# Side-chain changes in a minibinder against gamma-glutamylcyclotransferase

The starting design was a 65-residue helical minibinder against a gamma-glutamylcyclotransferase from Eubacteriales.

Target: MEEKYYFAYGSNMNLEQMKFRCPHAEVVGKAVLKDHQLTFRGSRTGHGVASVLPETGKEVHGLLWKITPLCERSLDFYEGYPHLYGKEEITVQTKTGEVANVEVYVMNEPYQSQPALPSTFYLEGILQGCRQNGLSEQEVRQAVKETKQEINNKEKSLKIRPKMQAGKTDPCR

Starting binder: MDDIIEQVLAMKSLDDQISALAYNLSYEGGDVDVYSKALGLTEEDAAEVAKRKEEFAEKYPDHPV

Folding the sequences together gives this model.
């Protein structure tokens, strides 16, 4: 029944979409999640959707919301909680100080380990959210670039390694 | 109260109510006519809900975060 803080780093930064998802939600302001990296991971549709991973020295800039229990139920549905995304509590930095006990959605395994590129429409929705809130579009574009590099490095690693017997798998790695 | 109906009634204008209903039904499913009648919308407004539902489904085909 109590309101809570929620950190958005993807399409829920987009005020037009959030208006319909969570009409009672209120923007608190910009926030920073330290020691995390923005990335894009495979969903059940095959396109990449946003997630965050622990990564020392990196930051994720996003939007801090104050949400109601009704809003949280709506978000849980849209996020596919608890199967596609799980929930964690984190601390974020704002212009007025540190805010603890902030809810964040983080993609569950196996999807979190599956890099994938976002669709054009999904990416533009995130970029629009950045523009609406004075957040950097370049940070999001860099995350797309790094996700693409991760995909390419994985494919290059597989091509470079000498092949064992065809069809053989390594269950230990 | 149905969560979709509660969210729609939170909107301050008819135009926003139509969009909110369309948006929510594009993800959750449900009968546009049943929800429109529950909200007291006209047949013309219900047709607009159906139109916007298709537009939202095309614009946002991916699972959001």
């Amino acid at each position: 029944m109590e309101e809570k803080y929620y950190f958005a780093y993807g399409s829920n930064m987009n005020l037009e979409q959030m208006k319909f998802r969570c009409p009672h939600a209120e923007v608190v302001g910009k926030a920073v999640l330290k020691d995390h990296q923005l990335t894009f991971r495979g969903s059940r549709t095959g396109h990449g959707v946003a997630s965050v991973l622990p990564e020392t020295g990196k930051e994720v800039h996003g939007l801090l919301w104050k949400i109601t229990p009704l809003c949280e139920r709506s978000l849980d549905f849209y996020e596919g909680y608890p199967h596609l995304y799980g929930k964690e509590e984190i601390t974020v930095q704002t212009k007025t100080g540190e805010v603890a006990n902030v809810e964040v959605y983080v993609m569950n395994e196996p999807y979190q380990s599956q890099p994938a590129l976002p669709s054009t429409f999904y990416l533009e929705g995130i970029l629009q959210g950045c523009r609406q809130n004075g957040l950097s579009e370049q940070e999001v574009r860099q995350a797309v670039k790094e996700t693409k590099q991760e995909i390419n490095n994985k494919e290059k690693s597989l091509k470079i390694r000498p092949k064992m017997q065809a069809g053989k798998t390594d269950p230990c790695r | 109260m149905d969560d979709i109906i509660e969210q729609v009634l939170a909107m301050k204008s008819l135009d926003d109510q139509i969009s909110a209903l369309a948006y929510n039904l594009s993800y959750e499913g449900g009968d546009v006519d049943v929800y429109s009648k529950a909200l007291g919308l006209t047949e013309e407004d219900a047709a607009e809900v159906a139109k916007r539902k298709e537009e939202f489904a095309e614009k946002y085909p991916d699972h959001p975060v």

Its first helix lay along target P23, L70 and R73, its second covered target F20, F77 and Y78, and its C-terminal tail reached target S11, L84 and Y85. All structures and binding effects here came from prediction, not from laboratory tests.

Each mutant was compared with the parent, meaning the best design up to that point.

## H63N

H63N did not alter predicted binding, so the parent stayed. The tail histidine had touched target L84 and hydrogen-bonded to the backbone of target Y78. The mutant could not be placed reliably, leaving asparagine's role unknown.

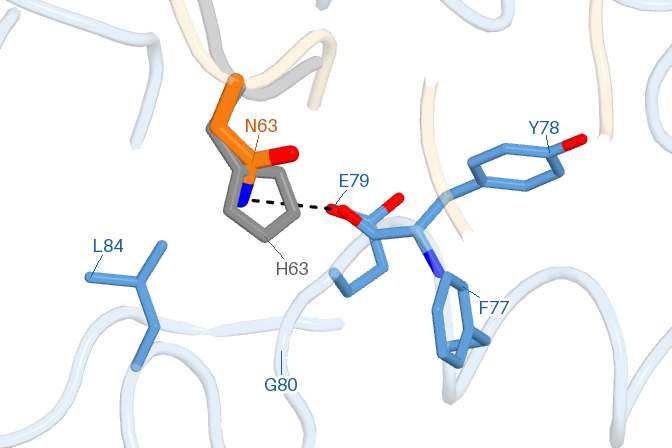
H63N near target Y78 and L84, with the old side chain gray, the new one orange and target residues blue. Each close-up shows one of several predicted models, with close polar atoms joined by dashes; the text counts only contacts that most of the models share.

## K59F

For K59F, the predicted result was weaker binding, and it was dropped. The helix 4 lysine had only grazed target F121, and the mutant's position was uncertain, so the contacts offered no explanation.

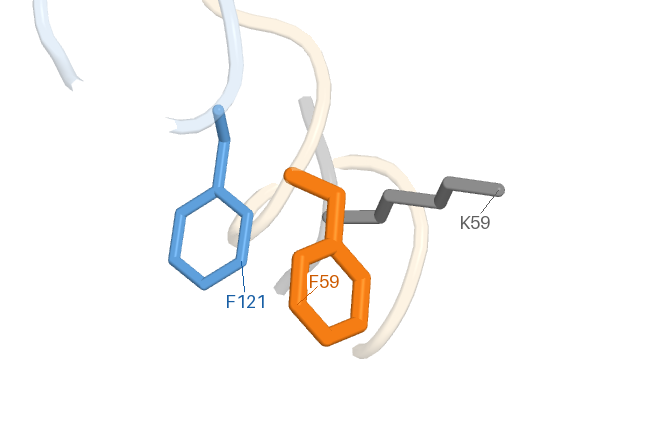
K59F beside target F121.

## D3L

After D3L, the binder was predicted to bind tighter, and this became the parent. The helix 1 aspartate had touched target L70 and formed a salt bridge with target R73. Leucine instead lay against target R73 and F77, probably suiting the aromatic ring and arginine's hydrocarbon stem.

Binder E6 took over the salt bridge, binder Y23 gained a hydrogen bond to target Q17, and binder F56 met target F20, although the tail lost backbone bonds to target S11 and N12.

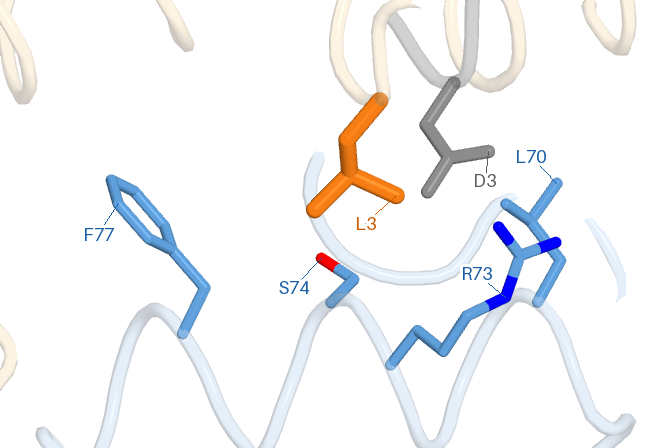
D3L among target L70, R73, S74 and F77.

## A10L

With A10L, modelled binding worsened, and alanine stayed. Leucine kept this helix 1 position's contacts with target P23 and H24 and also reached target L70. The extra bulk may have crowded a close fit.

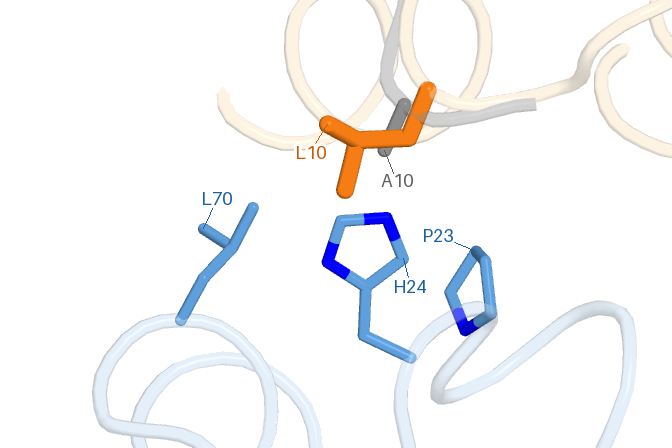
A10L facing target P23, H24 and L70.

## V65H

Predicted engagement of the target strengthened with V65H, which was carried forward. The parent's terminal valine had rested only on target L84. Histidine added packing against target V49, E79 and Y85 and hydrogen-bonded to target E79 and the Y78 backbone, while its own backbone bonded to target S11 and Y122. A polar ring apparently suited this mixture of greasy and polar groups.

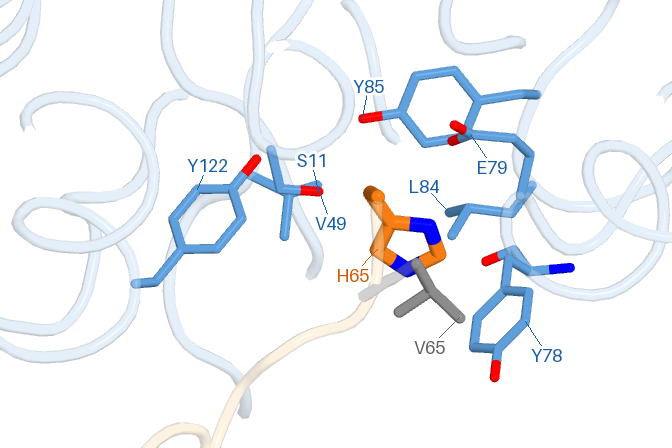
V65H among target S11, V49, Y78, E79, L84, Y85 and Y122.

## N24A

The computed binding call for N24A was a loss, so it was discarded. The helix 2 asparagine had hydrogen-bonded to target Y78 and the backbone of target F20. Alanine merely brushed that tyrosine, and binder A10 came away from target P23 and H24. The amide probably helped anchor the binder.

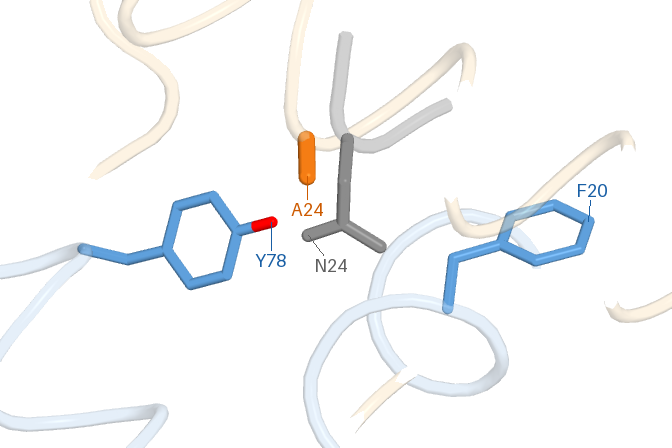
N24A near target F20 and Y78.

## D62T

D62T reduced predicted binding and was not kept. The tail aspartate had hydrogen-bonded to target S119, whereas threonine found no lasting partner. Its neighbours gained contacts with target Y122 and L84, but these apparently did not compensate.

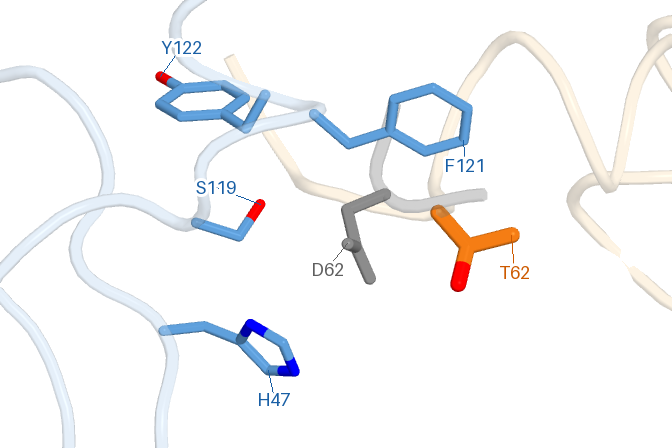
D62T near target H47, S119, F121 and Y122.

## M11E

The modelled consequence of M11E was a large loss, and the parent stood. Methionine, in the loop after helix 1, had covered target K19, F20 and P23. No reliable placement emerged for the mutant, but a carboxylate plausibly suited this largely nonpolar patch poorly, despite the lysine.

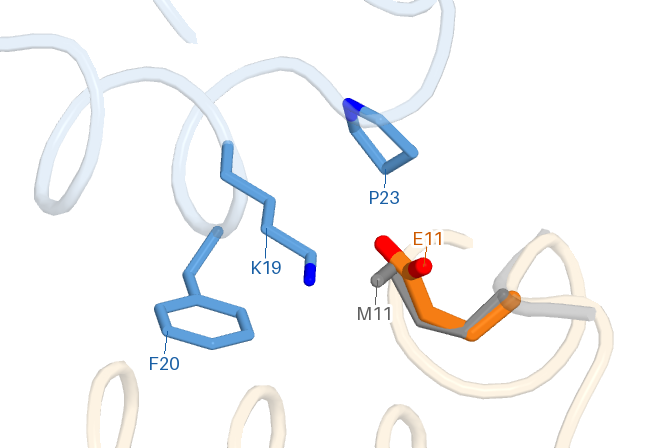
M11E laid onto the parent's pose, beside target K19, F20 and P23.

## Q7I

With Q7I, the binder was expected to bind tighter, making it the next parent. The helix 1 glutamine had touched target P23 and hydrogen-bonded to target S74 and the R21 backbone. Isoleucine kept only the proline contact, while binder A10 traded packing on target H24 for a backbone hydrogen bond to it. Glutamine's bonds may not have repaid the cost of shedding water from its amide.

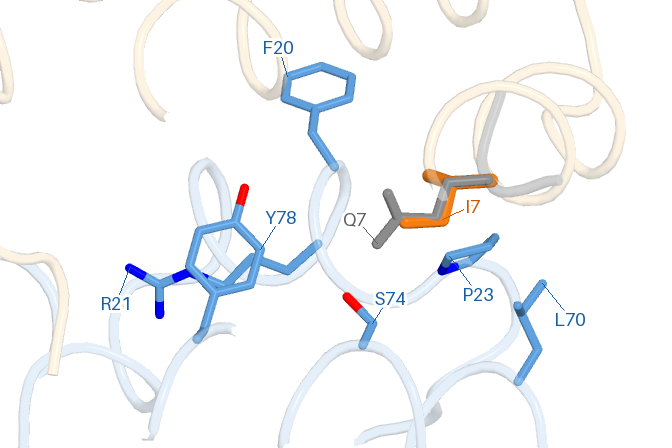
Q7I among target F20, R21, P23, L70, S74 and Y78.

## E6Q

Predicted binding worsened sharply with E6Q, so glutamate stayed. Its salt bridge from helix 1 to target R73 became a neutral hydrogen bond plus contact with target L70, and binder A10 lost its bond to target H24. Since the two side chains are similar in size, the charge probably mattered.

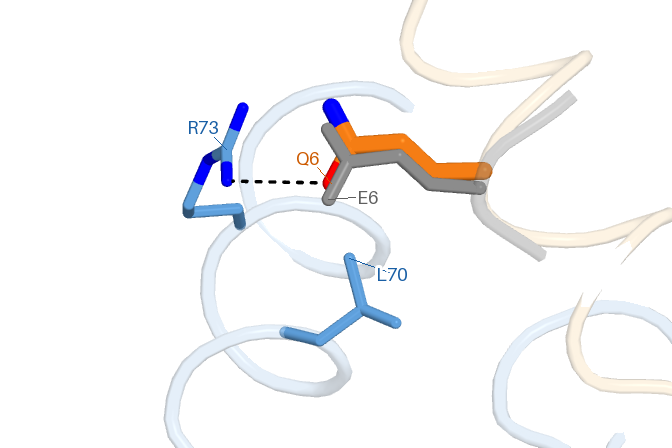
E6Q beside target L70 and R73.

## F56V

Modelled engagement fell steeply with F56V, which was rejected. The helix 4 phenylalanine had leaned on target F20. The mutant's placement was uncertain, but valine may have been too short to reach that ring or to support the binder's own fold.

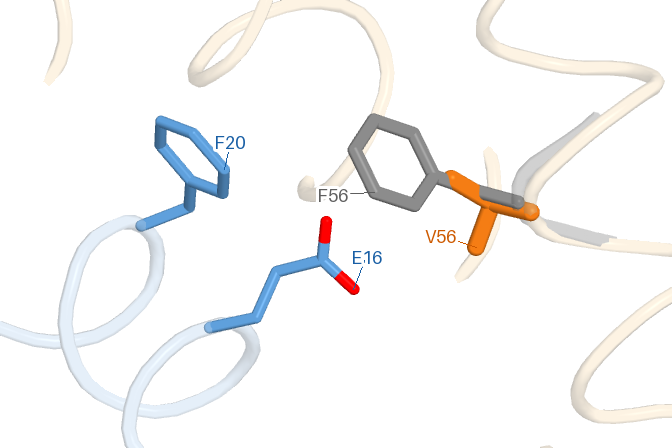
F56V laid onto the parent's pose, near target E16 and F20.

## N24P

The prediction for N24P was a large loss, and asparagine stayed. Like alanine, proline lacked the hydrogen bonds to target F20 and Y78 and hardly reached the tyrosine. Binder A20 also lost contact with target F20. Proline's tendency to disrupt helices probably added to the damage.

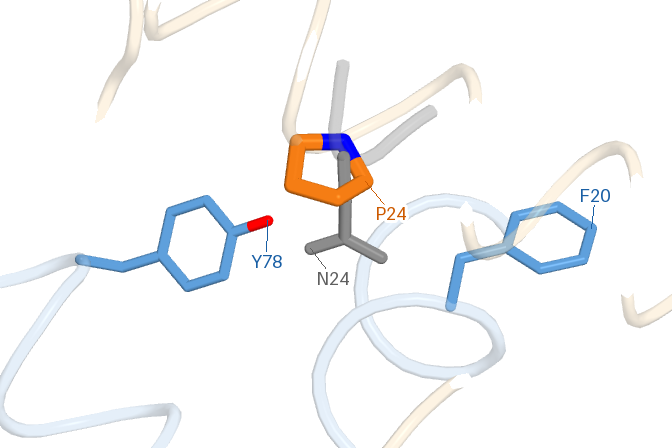
N24P near target F20 and Y78.

## M11H

M11H boosted predicted binding and joined the parent. Methionine had by then been touching target F20 and P23, and histidine also reached target K19. Nearby, binder E6 met target L70 and binder I7 met target S74, though binder A20 left target F20. A flat, mostly neutral ring may have covered this patch better than methionine, without glutamate's charge penalty.

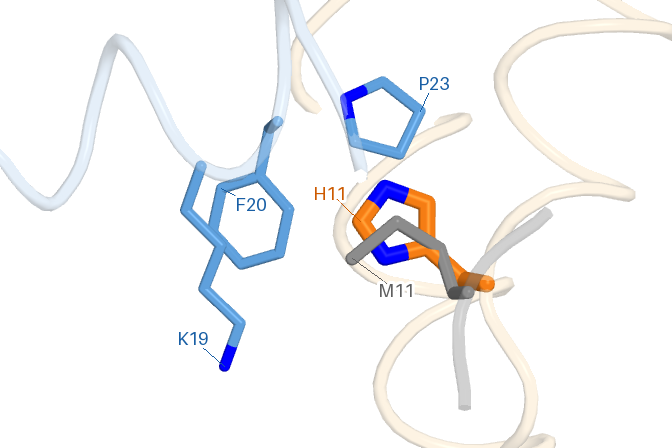
M11H against target K19, F20 and P23.

## Y60S

The computed effect of Y60S was a severe loss, and it was set aside. The tail tyrosine had lain against target Q17 and hydrogen-bonded to target E16, while serine held neither. Binder Y23, K59 and P61 also lost interactions with target Q17, E16 and F121 respectively, suggesting that the ring had braced this whole region.

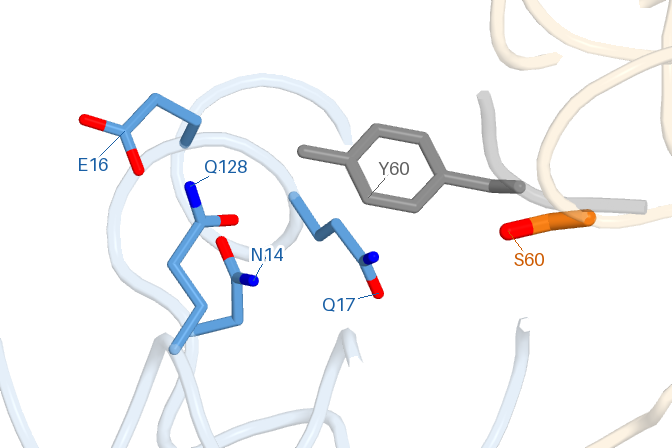
Y60S near target N14, E16, Q17 and Q128.

## S19A

After S19A, the binder was predicted to bind more loosely, so serine was retained. Both residues touched target F20 from helix 2, and the mutant even gained contacts elsewhere. The contacts did not account for this result.

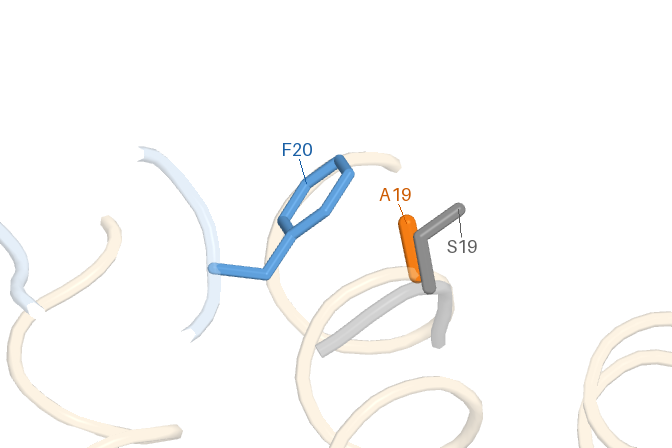
S19A beside target F20.

## E28F

With E28F, predicted binding improved, and the change was kept. The helix 2 glutamate had rested on target F77, whereas phenylalanine contacted both target F77 and Y78. Exchanging a charge for a ring probably gave this aromatic pair a better partner.

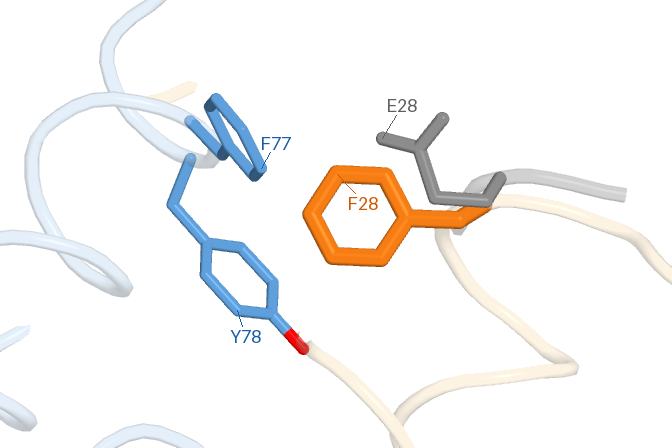
E28F against target F77 and Y78.

## L3E

Computed engagement dropped heavily with L3E, so leucine remained. Glutamate still touched target F77 but lost the packing on target R73 and formed no salt bridge with it. Together with the original aspartate, this suggested that hydrophobic cover mattered more here than an acid near the arginine.

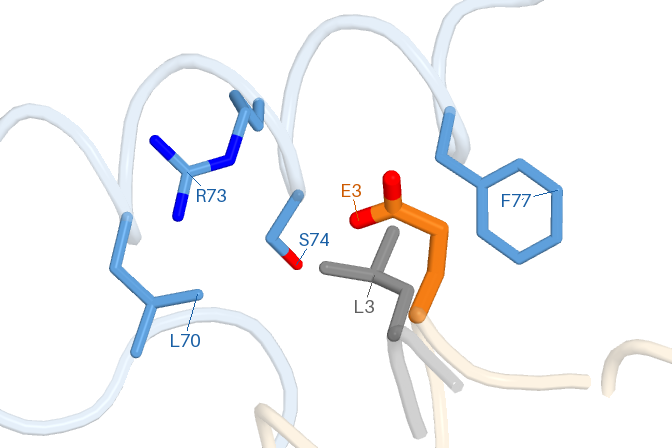
L3E among target L70, R73, S74 and F77.

## S13T

The predicted call for S13T was essentially no change, and the parent stayed. Neither serine nor threonine made persistent target contact from this loop position, which fitted the neutral result.

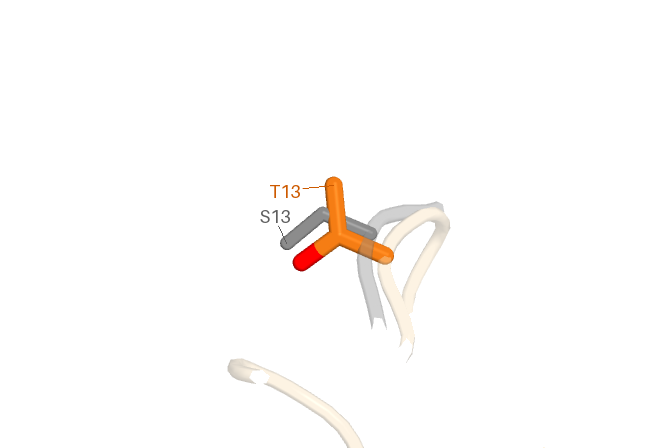
S13T, with no target residue close enough to draw.

## D3L/Q7I/M11H/E28F/V65H

The best design combined these changes. It was predicted to bind far better than the start, with a confidently modelled interface.

Final binder: MDLIIEIVLAHKSLDDQISALAYNLSYFGGDVDVYSKALGLTEEDAAEVAKRKEEFAEKYPDHPH

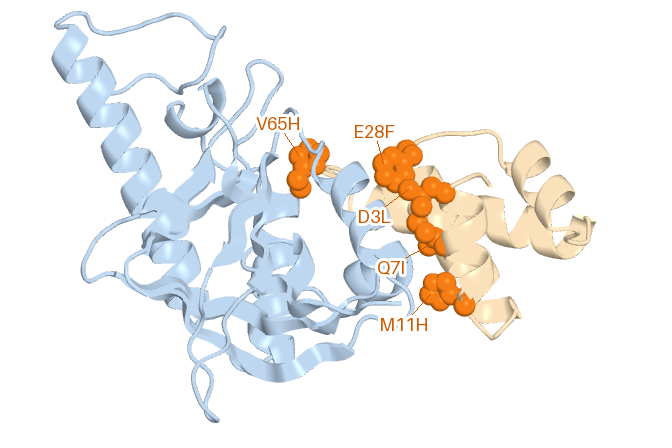
The final complex, with the target pale blue, the binder pale orange and the changed side chains as orange spheres.

## What this target wants from a binder

The predictions favored nonpolar and ring-shaped side chains over the target's exposed hydrophobic surface. Binder L3 and F28 covered target F77, binder I7 and H11 covered target P23, and binder H11 and F56 met target F20. Binder Y23 and Y27 also lay against target Y78, though neither was varied.

They also favored particular polar partners: an acid at binder position 6 for target R73, asparagine at 24 for target Y78 and the F20 backbone, tyrosine at 60 for target E16 and Q17, and aspartate at 62 for target S119. At binder position 65, histidine supplied both packing and hydrogen bonding around target Y78, L84 and Y85.

On the binder, the predictions argued against acids at 3 and 11, extra bulk at 10, alanine or proline at 24, and shrinking the aromatics at 56 and 60. They also preferred serine to alanine at 19 and lysine to phenylalanine at 59, for reasons the contacts left open.